Biochemist: The target is Group-specific protein: MRYELFSVSGDHITTFESAWRFQEGEQIFVHDDQTKRNFIIIRLTHDVFQQNKHVIRLYCQEKKVYA

The starting antibody Fv, numbered sequentially along each chain, is: VH: EVQLVESGGGLVQPGGSLRLSCAASGFTLINSSINWVRQAPGKGLEWVGEIWIGRYSSTTHYAESVKGRFTISRDDSKNSLYLQMNSLKTEDTAVYYCARIPFFSDGGSEGRLGMDPWGQGTTVTVSS VL: DIVMTQTPLSLSVTPGQPASISCKSSQSLLAFFGMHFLNWVLQKPGQSPQRLIYERSKRFSGVPDRFSGSGSGTDFTLKISRVEAEDVGVYYCMQGEDIITFGQGTKLEIK

A model of the two together, with the target as the first chain:
């Protein structure tokens, strides 16, 4: 399944493929080079395009790691 | 019915320690954020910290005024949370509440990212 | 941190008259699908805080329809169409996009 991850403000975070069925309330860590960002799924939508292209959009709150 | 109940408040001297408890009933702590909020006498509400409890991990966050002195922990066997308060100061004198923020809808949930329920509060007095 | 600023801090209202409380955030609370995760809570005298409004304008179950929330972006309003004696207390706006922050509170009294 193709997933697109967005912040609560609607900014695109990342796109990835997974066989896992994510649900509201689940936690996702996004790793970039030197950083690890922590997200909690608030809402999801199923977007179906022509020729049965299926994208799941995840709208997440970021739980920042503070020092 | 969902409930949170605080306990463990009392009188303590500056530099002392105290542990508050927050007991949950009517819901499981997984996929919840439980928050500690305090209210000094005659003052407004001040957020103290949270524990976010995910399926595989949990994270804690603290207000700058308490960071390094306060620690939130959980005891899943008792469906409870603790606020360990060390190096207490007179400005920590307050009523301490715990409150839930639900992050998902479960068919009857309302108030996503809103605070519900609130506990009744427990009083901490820091005085020499 | 997002600073939440309430005005007025105190307000006296004749029973049956409307009341209005303003809350401003230091940055936009606009979320996906035009949503705003802005909340209002009420603390009645001698009680713990209780839920009132969530998602800017939605009432929790049991909250009278004389309470309404509105606004967008950084500017939000709580209105009480006809104030009753049971409405006395301190009203707080709050947001929780990352960490939770509260407004200073608005004390509502009956005159």
């Amino acid at each position: 399944m193709r997933y697109e991850l967005f912040s609560v403000s609607g900014d695109h975070i990342t796109t990835f493929e997974s066989a896992w069925r994510f649900q509201e309330g689940e936690q996702i860590f996004v790793h970039d080079d030197q950083t690890k960002r922590n997200f909690i799924i608030i809402r999801l939508t199923h977007d179906v395009f022509q020729q049965n292209k299926h994208v799941i959009r995840l709208y997440c709150q970021e739980k920042k790691v503070y020092a | 019915e969902v409930q949170l109940v605080e306990s463990g408040g009392g009188l303590v001297q500056p530099g002392g320690s105290l542990r508050l408890s927050c007991a949950a009933s009517g819901f499981t702590l997984i996929n919840s954020s439980i928050n500690w909020v305090r209210q000094a006498p005659g003052k407004g509400l001040e957020w103290v910290g949270e524990i976010w409890i995910g399926r595989y991990s949990s994270t804690t966050h603290y207000a700058e005024s308490v960071k390094g002195r306060f620690t939130i922990s959980r005891d899943d066997s008792k469906n409870s949370l603790y606020l360990q308060m060390n190096s207490l100061k007179t400005e920590d004198t307050a009523v301490y509440y715990c409150a839930r923020i639900p992050f998902f809808s479960d068919g009857g949930s309302e108030g996503r990212l809103g605070m519900d329920p609130w506990g009744q509060g427990t009083t901490v007095t820091v005085s020499s | 941190d997002i600073v939440m600023t309430q005005t007025p801090l105190s307000l006296s209202v004749t029973p049956g008259q409307p009341a209005s409380i303003s809350c401003k955030s230091s940055q936009s609370l606009l979320a996906f699908f035009g949503m705003h995760f802005l909340n209002w809570v009420l603390q009645k005298p001698g009680q713990s805080p209780q839920r009132l409004i969530y998602e800017r304008s939605k009432r929790f179950s049991g909250v009278p329809d004389r309470f309404s929330g509105s606004g967008s972006g950084t500017d939000f309003t709580l209105k009480i169409s006809r104030v009753e004696a049971e409405d006395v207390g301190v009203y707080y706006c709050m947001q929780g996009e990352d960490i939770i922050t509260f407004g200073q509170g608005t004390k509502l009294e009956i005159k």

Structural biologist: All the structures and binding outcomes here are computed predictions, and none comes from an assay.

Biochemist: Take heavy F103->D in CDR-H3, where the phenylalanine rests against target I40, I42 and K63. Is there any binding penalty?

Structural biologist: Yes, a large predicted penalty. The model cannot place this design reliably, so its contacts are unknown. Aspartate probably suits the two isoleucines poorly, since it removes a broad nonpolar surface and brings a charge that is costly to bury. The starting design remains the running best.

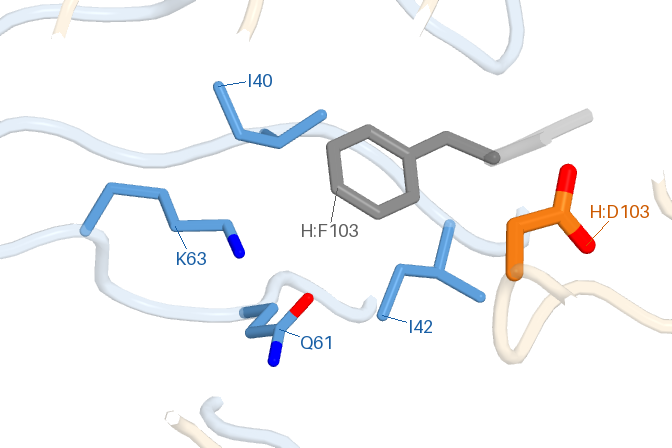
Heavy F103->D beside target I40, I42, Q61 and K63, with the old side chain gray, the new one orange and target residues blue. The close-ups each come from a single predicted structure, whose polar contacts are dashed; some don't hold up in repeat predictions, and the text doesn't count them.

Biochemist: Heavy S57 in CDR-H2 hydrogen-bonds to target Q27. If the binder carried heavy S57->Y, would binding get stronger?

Structural biologist: No, predicted binding stays about the same. Tyrosine lies against target F29, but the Q27 bond goes, as does the contact of light D98 with target K64. Gains and losses may cancel, and the change is not kept.

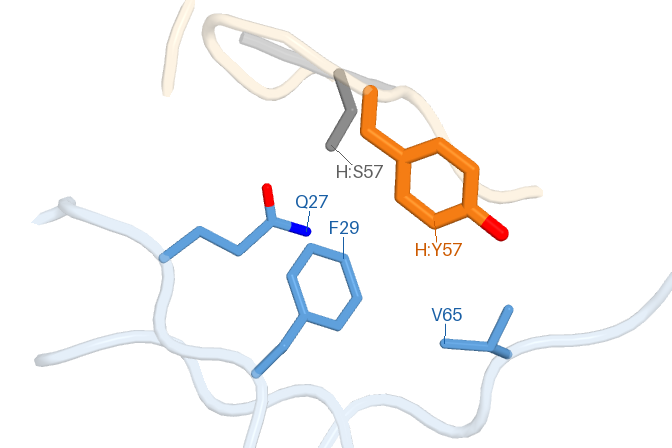
Heavy S57->Y with target Q27, F29 and V65.

Biochemist: Is it true that heavy S57->V, removing the hydroxyl from that same partner of target Q27, would leave binding unaffected?

Structural biologist: Yes, it is essentially unaffected in the prediction. Valine touches target F29 and bonds to Q27 through its own backbone. Both replacements reach F29 without benefit, which suggests a tolerant position with little to gain from that contact. Serine stays.

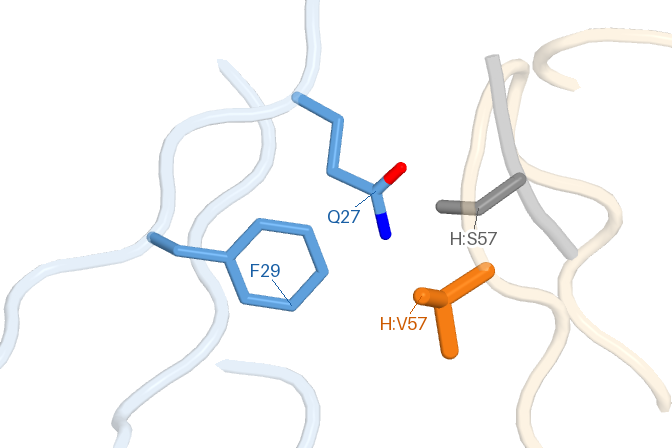
Heavy S57->V with target Q27 and F29.

Biochemist: In CDR-L1, light F33 sits against target T45 and Y59, while light M35 only grazes target R43. Is binding preserved, improved or reduced following light F33->S + light M35->Y?

Structural biologist: Predicted binding is greatly reduced, and no dependable arrangement emerges. Serine may be too small to cover the surface the ring covers, or tyrosine may crowd the loop. The two effects cannot be separated, and neither change is kept.

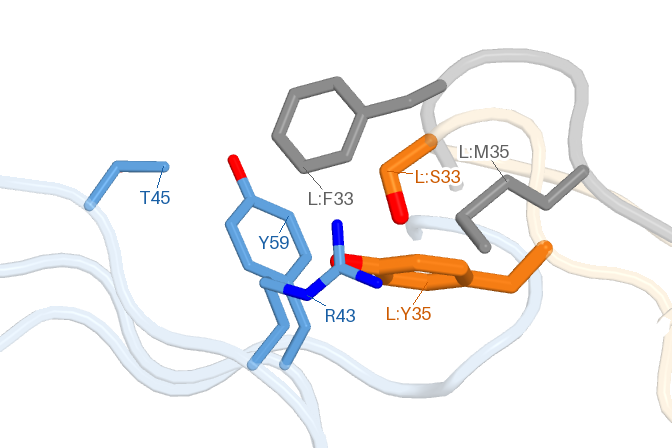
Light F33->S + light M35->Y laid onto the earlier design's pose, with target R43, T45 and Y59.

Biochemist: Heavy F104 in CDR-H3 contacts target E24 and G25, and light I99 in CDR-L3 contacts target Y66. Does heavy F104->V + light I99->Y compromise binding relative to the running best?

Structural biologist: No, it is a predicted improvement, and this becomes the running best. Valine retains only the E24 contact. Tyrosine keeps Y66, adds target K63 and hydrogen-bonds to the backbone of target K64. Light E97 also gains target V8, while light D98 loses its K64 contact. A ring with a polar tip plausibly suits this target loop, though either change could be responsible.

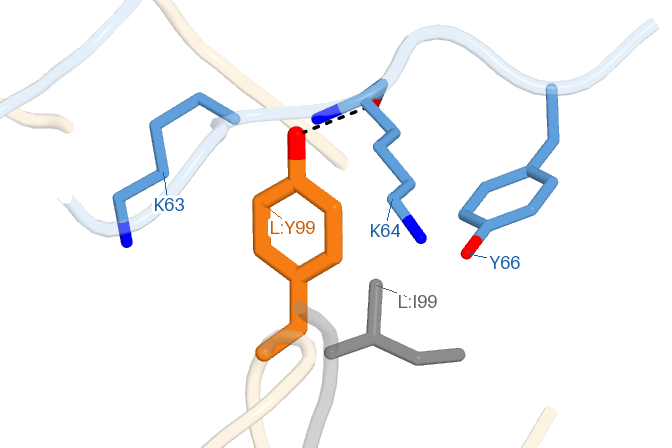
Light I99->Y with target K63, K64 and Y66.

Biochemist: Heavy R112 in CDR-H3 now forms a salt bridge with target E24 and bonds to the backbone of target I42, but lies near the positive target R43. Does heavy R112->E favor or disfavor binding?

Structural biologist: It strongly disfavors modelled binding. Glutamate finds no stable partner, heavy L113 loses target I42, and light D98 loses target Y66. Pairing with E24 and donating a hydrogen bond apparently matter more than any repulsion from R43, and glutamate can do neither. Arginine stays.

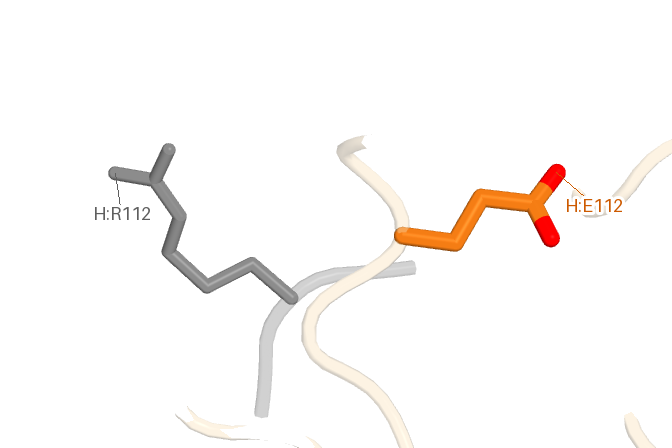
Heavy R112->E with the old binder laid onto the new pose and no target residue near enough to draw.

Biochemist: Consider heavy R112->K + light F32->A. The arginine has those same partners, and light F32 in CDR-L1 leans on target V8 and Y59, with a backbone-to-backbone bond to V8. Any binding penalty?

Structural biologist: Yes, a penalty is predicted, so the pair is dropped. Lysine preserves the salt bridge and the I42 bond. Alanine preserves the backbone bond and Y59 contact but no longer covers V8, and light D98 and Y99 both lose target Y66. Keeping those local polar links seems insufficient when packing thins, although the cost cannot be assigned to one change.

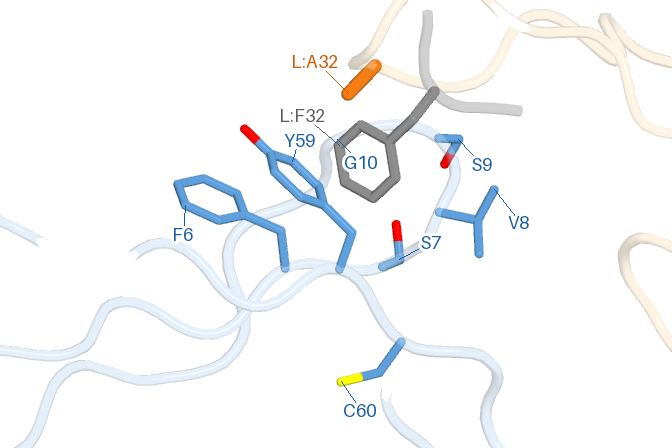
Light F32->A with target residues including S7, V8, Y59 and C60.

Biochemist: Heavy W52 in CDR-H2 lies against target Q27 and I40. With heavy W52->Y, would binding get stronger?

Structural biologist: Yes, it is predicted to get much stronger. Tyrosine keeps both contacts and adds a hydrogen bond to the backbone of target G25, while heavy T59 gains one to target Q27. The smaller ring probably supplies enough packing while bringing a hydroxyl within reach of the backbone. This becomes the running best.

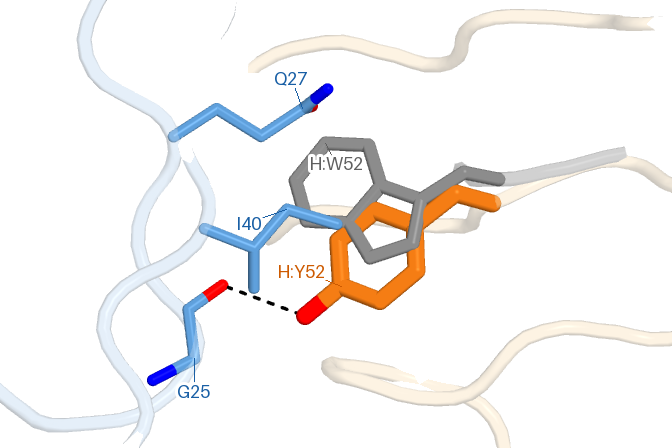
Heavy W52->Y with target G25, Q27 and I40.

Biochemist: Heavy N31 in CDR-H1 touches target G25, and heavy V104 touches target E24. Is it true that heavy N31->D + heavy V104->G would leave binding unaffected?

Structural biologist: No, computed binding rises, and both changes join the running best. Aspartate still touches G25, while glycine only brushes E24 and G25. The gains lie nearby: heavy R55 bonds to target Q23 and meets target E26, and heavy S105 bonds to target E24. Heavy E50 and H61 lose packing against target K63. Glycine may let the loop settle differently, but its part is not isolated.

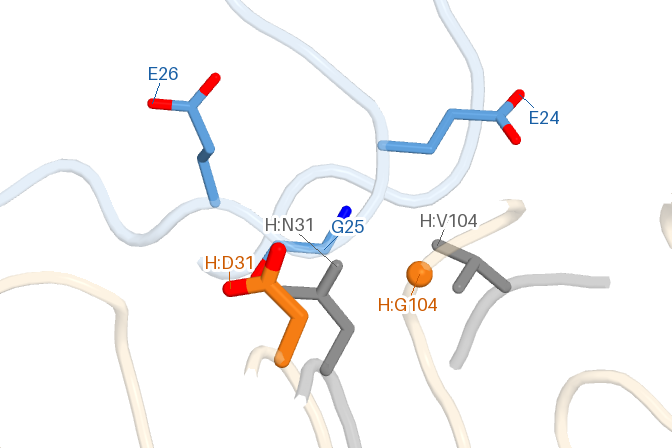
Heavy N31->D + heavy V104->G with target E24, G25 and E26.

Biochemist: Heavy G54 in CDR-H2 just skims target Q27, and heavy D106 in CDR-H3 has no consistent target partner. Is binding preserved, improved or reduced following heavy G54->P + heavy D106->S?

Structural biologist: It is sharply reduced in the prediction, with no trustworthy placement, so both are discarded. The old contacts do not explain this. Proline may forbid a backbone shape that glycine allows, though the aspartate could matter too.

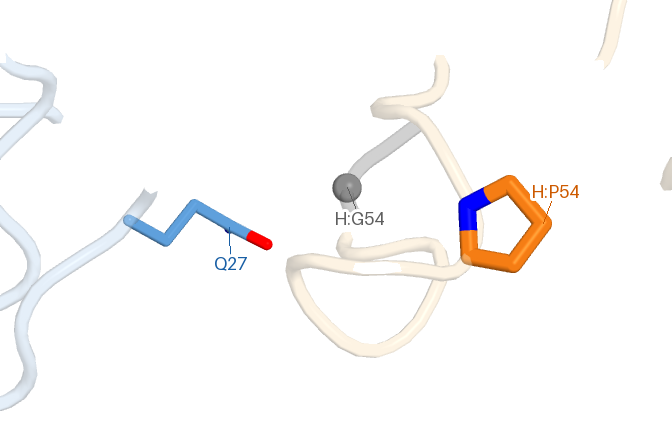
Heavy G54->P laid onto the earlier design's pose, with target Q27.

Biochemist: Heavy R112 both packs against and bonds to target E24 and I42, and light D98 in CDR-L3 does likewise with target Y66. Does heavy R112->F + light D98->T compromise binding?

Structural biologist: Yes, it severely compromises predicted binding. Phenylalanine makes no lasting contact, and threonine only grazes target Q61, E62 and K63. Heavy E50 regains packing on target K63, but light F32 loses target C60, and light M35 and F37 lose target I42. Losing polar anchors probably loosens the neighboring packing. Neither change is kept.

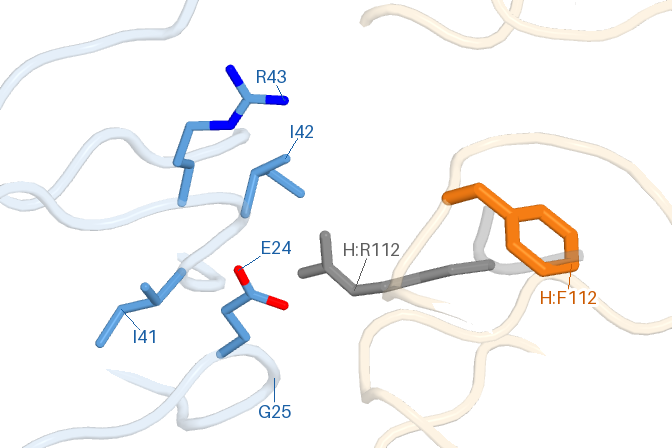
Heavy R112->F with target E24, G25, I41, I42 and R43.

Biochemist: Heavy E50 in CDR-H2 forms a salt bridge with target K63. Light F32 now contacts target S7, V8, I42, Y59 and C60, keeping its backbone bond. Does heavy E50->Q + light F32->W favor or disfavor binding?

Structural biologist: It heavily disfavors computed binding, and the complex is too uncertain to describe. Glutamine removes the charge that pairs with K63, and tryptophan may overfill a closely surrounded site. Either could explain it, and the running best stands.

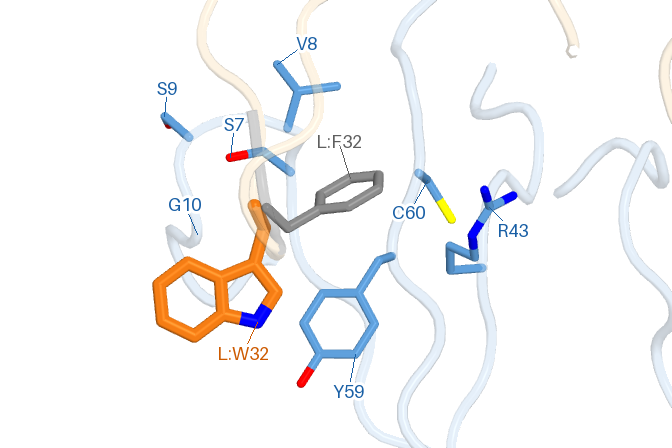
Light F32->W laid onto the earlier design's pose, with target residues including S7, V8, Y59 and C60.

Biochemist: Light E97 in CDR-L3 uses its backbone to bond to target Q61. Any binding penalty from light E97->M?

Structural biologist: None is predicted, and no bonus either. Methionine reaches target V8, but the Q61 bond disappears and light F37 loses target I42. It looks like an even trade, and glutamate stays.

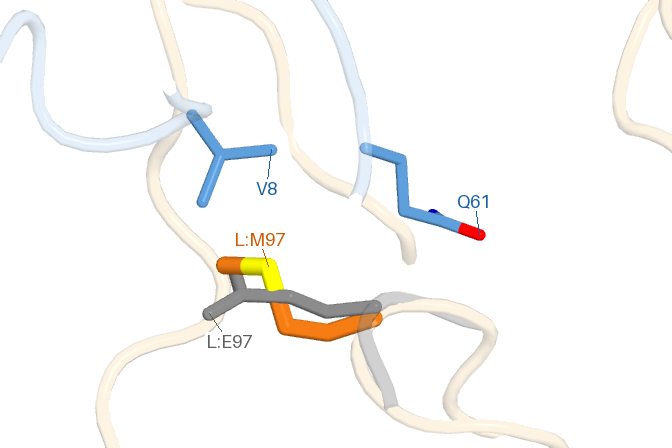
Light E97->M with target V8 and Q61.

Biochemist: Heavy R55 in CDR-H2 bonds to target Q23 and touches target E26. Light Y99 lies along target K63, K64 and Y66, bonding to the K64 backbone. If the binder carried heavy R55->M + light Y99->L, would binding get stronger?

Structural biologist: No, it is expected to weaken greatly. Methionine has no steady partner and leucine retains only Y66, although heavy H61 regains target K63. Neither new side chain can supply the old hydrogen bond, a likely reason for the drop. Both changes are set aside.

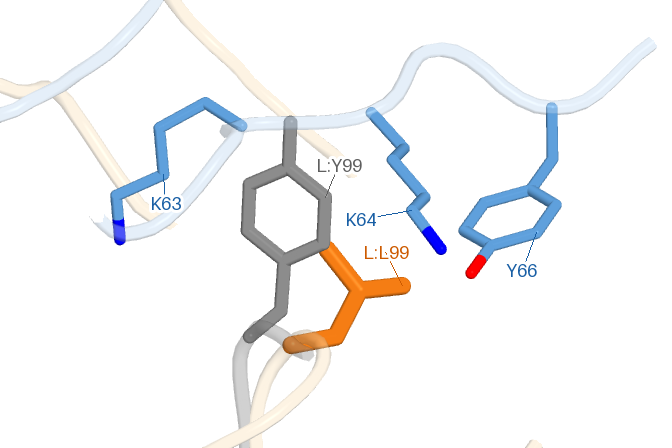
Light Y99->L with target K63, K64 and Y66.

Biochemist: Heavy G104 scarcely reaches target E24 and G25, and light Y99 holds those same contacts. Is it true that heavy G104->H + light Y99->Q would leave binding unaffected?

Structural biologist: No, modelled binding drops, and the running best is unchanged. Histidine engages no more than glycine does, and glutamine keeps only target Y66. Heavy R112 loses packing on target E24, and light E97 loses its bond to target Q61. Polarity alone may not replace tyrosine's reach and flat surface, though histidine could also disturb its loop.

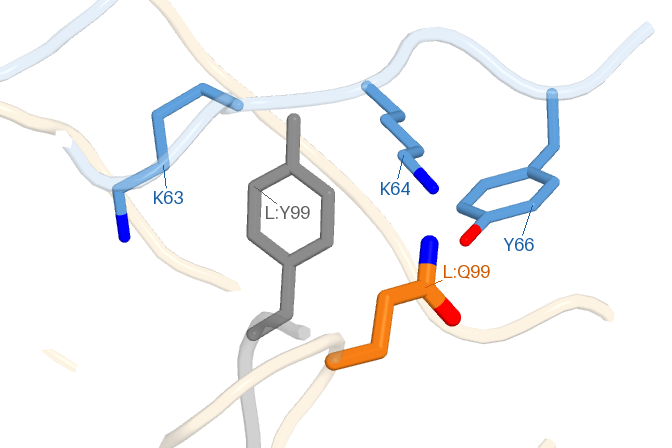
Light Y99->Q with target K63, K64 and Y66.

Biochemist: Light F37 in CDR-L1 spans target V8 and I42, and light E97 has its backbone bond to target Q61. Is binding preserved, improved or reduced following light F37->S + light E97->N?

Structural biologist: Predicted binding is greatly reduced, with no reliable docking, so neither is kept. Since light position 97 tolerates methionine, losing the ring over two nonpolar residues seems the likelier cause, but asparagine is untested alone.

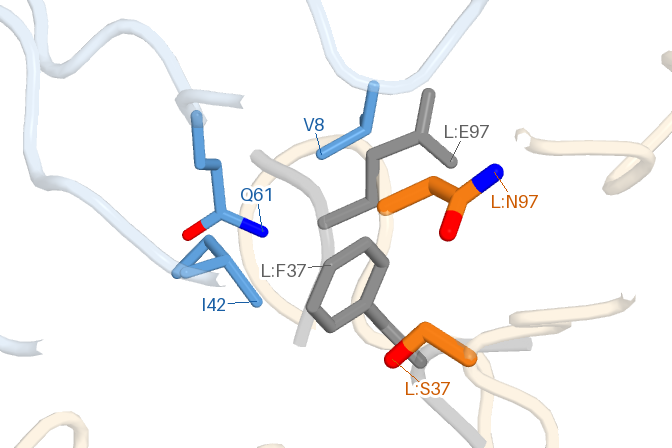
Light F37->S + light E97->N with target V8, I42 and Q61.

Biochemist: Heavy D31 touches target G25, and heavy R112 links target E24 with the I42 backbone. Does heavy D31->N + heavy R112->Y compromise binding relative to the running best?

Structural biologist: Yes, it compromises predicted binding and is not kept. Asparagine still touches G25, but tyrosine finds no stable contact. Heavy R55 loses target Q23 and E26, and heavy S105 loses its bond to target E24, while heavy H61 regains target K63. Losing arginine's polar links is a plausible cause, though the return to asparagine may contribute.

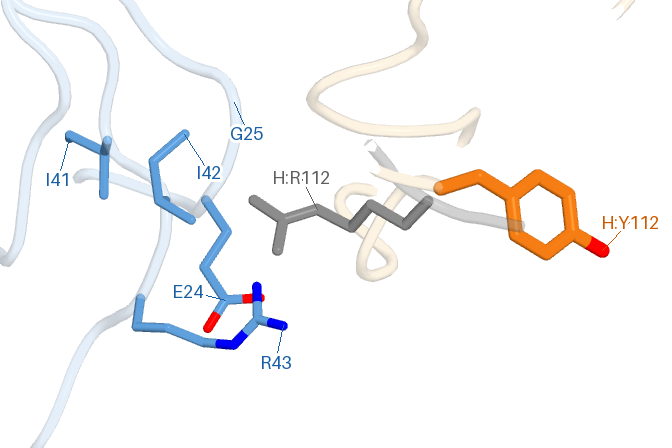
Heavy R112->Y with target E24, G25, I41, I42 and R43.

Biochemist: Which design is best overall?

Structural biologist: The one carrying heavy N31->D + heavy W52->Y + heavy F104->G + light I99->Y. It is predicted to bind far better than the start, with a confidently modelled interface. Its sequence is: VH: EVQLVESGGGLVQPGGSLRLSCAASGFTLIDSSINWVRQAPGKGLEWVGEIYIGRYSSTTHYAESVKGRFTISRDDSKNSLYLQMNSLKTEDTAVYYCARIPFGSDGGSEGRLGMDPWGQGTTVTVSS VL: DIVMTQTPLSLSVTPGQPASISCKSSQSLLAFFGMHFLNWVLQKPGQSPQRLIYERSKRFSGVPDRFSGSGSGTDFTLKISRVEAEDVGVYYCMQGEDYITFGQGTKLEIK

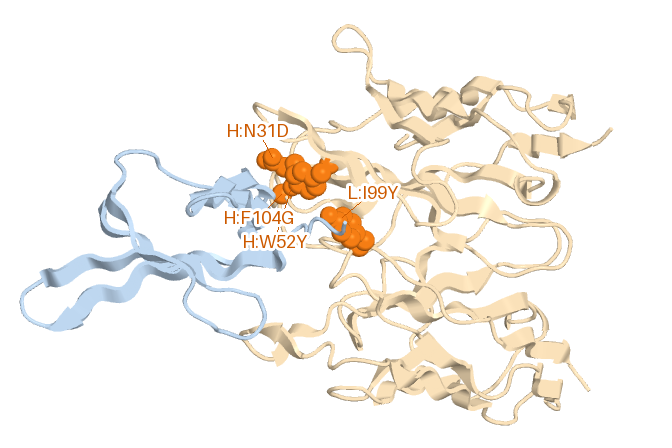
The whole final complex, with the target pale blue, the binder pale orange and side chains that differ from the start as orange spheres.

Biochemist: What does this target want from a binder?

Structural biologist: The predictions favor aromatic cover over target V8, I40, I42 and Y59, supplied by heavy F103 and light F32, F33 and F37. Around that patch they favor tyrosines that both pack and bond to the target backbone: heavy Y52 at target G25, the clearest single gain, and light Y99 at target K64. They also favor matched charges, with heavy R112 at target E24 and heavy E50 at target K63, and hydrogen bonds from heavy R55 and S105. Small residues at heavy 104 accompany improvements, while heavy 57 and light 97 tolerate the single changes tried.

The predictions argue against putting charge on the nonpolar patch, shrinking its rings, enlarging light F32, replacing heavy R112 or light Y99, and placing proline at heavy 54. Among these cautions, only those for heavy 103 and 112 have support from single changes, and the rest are inferred from pairs.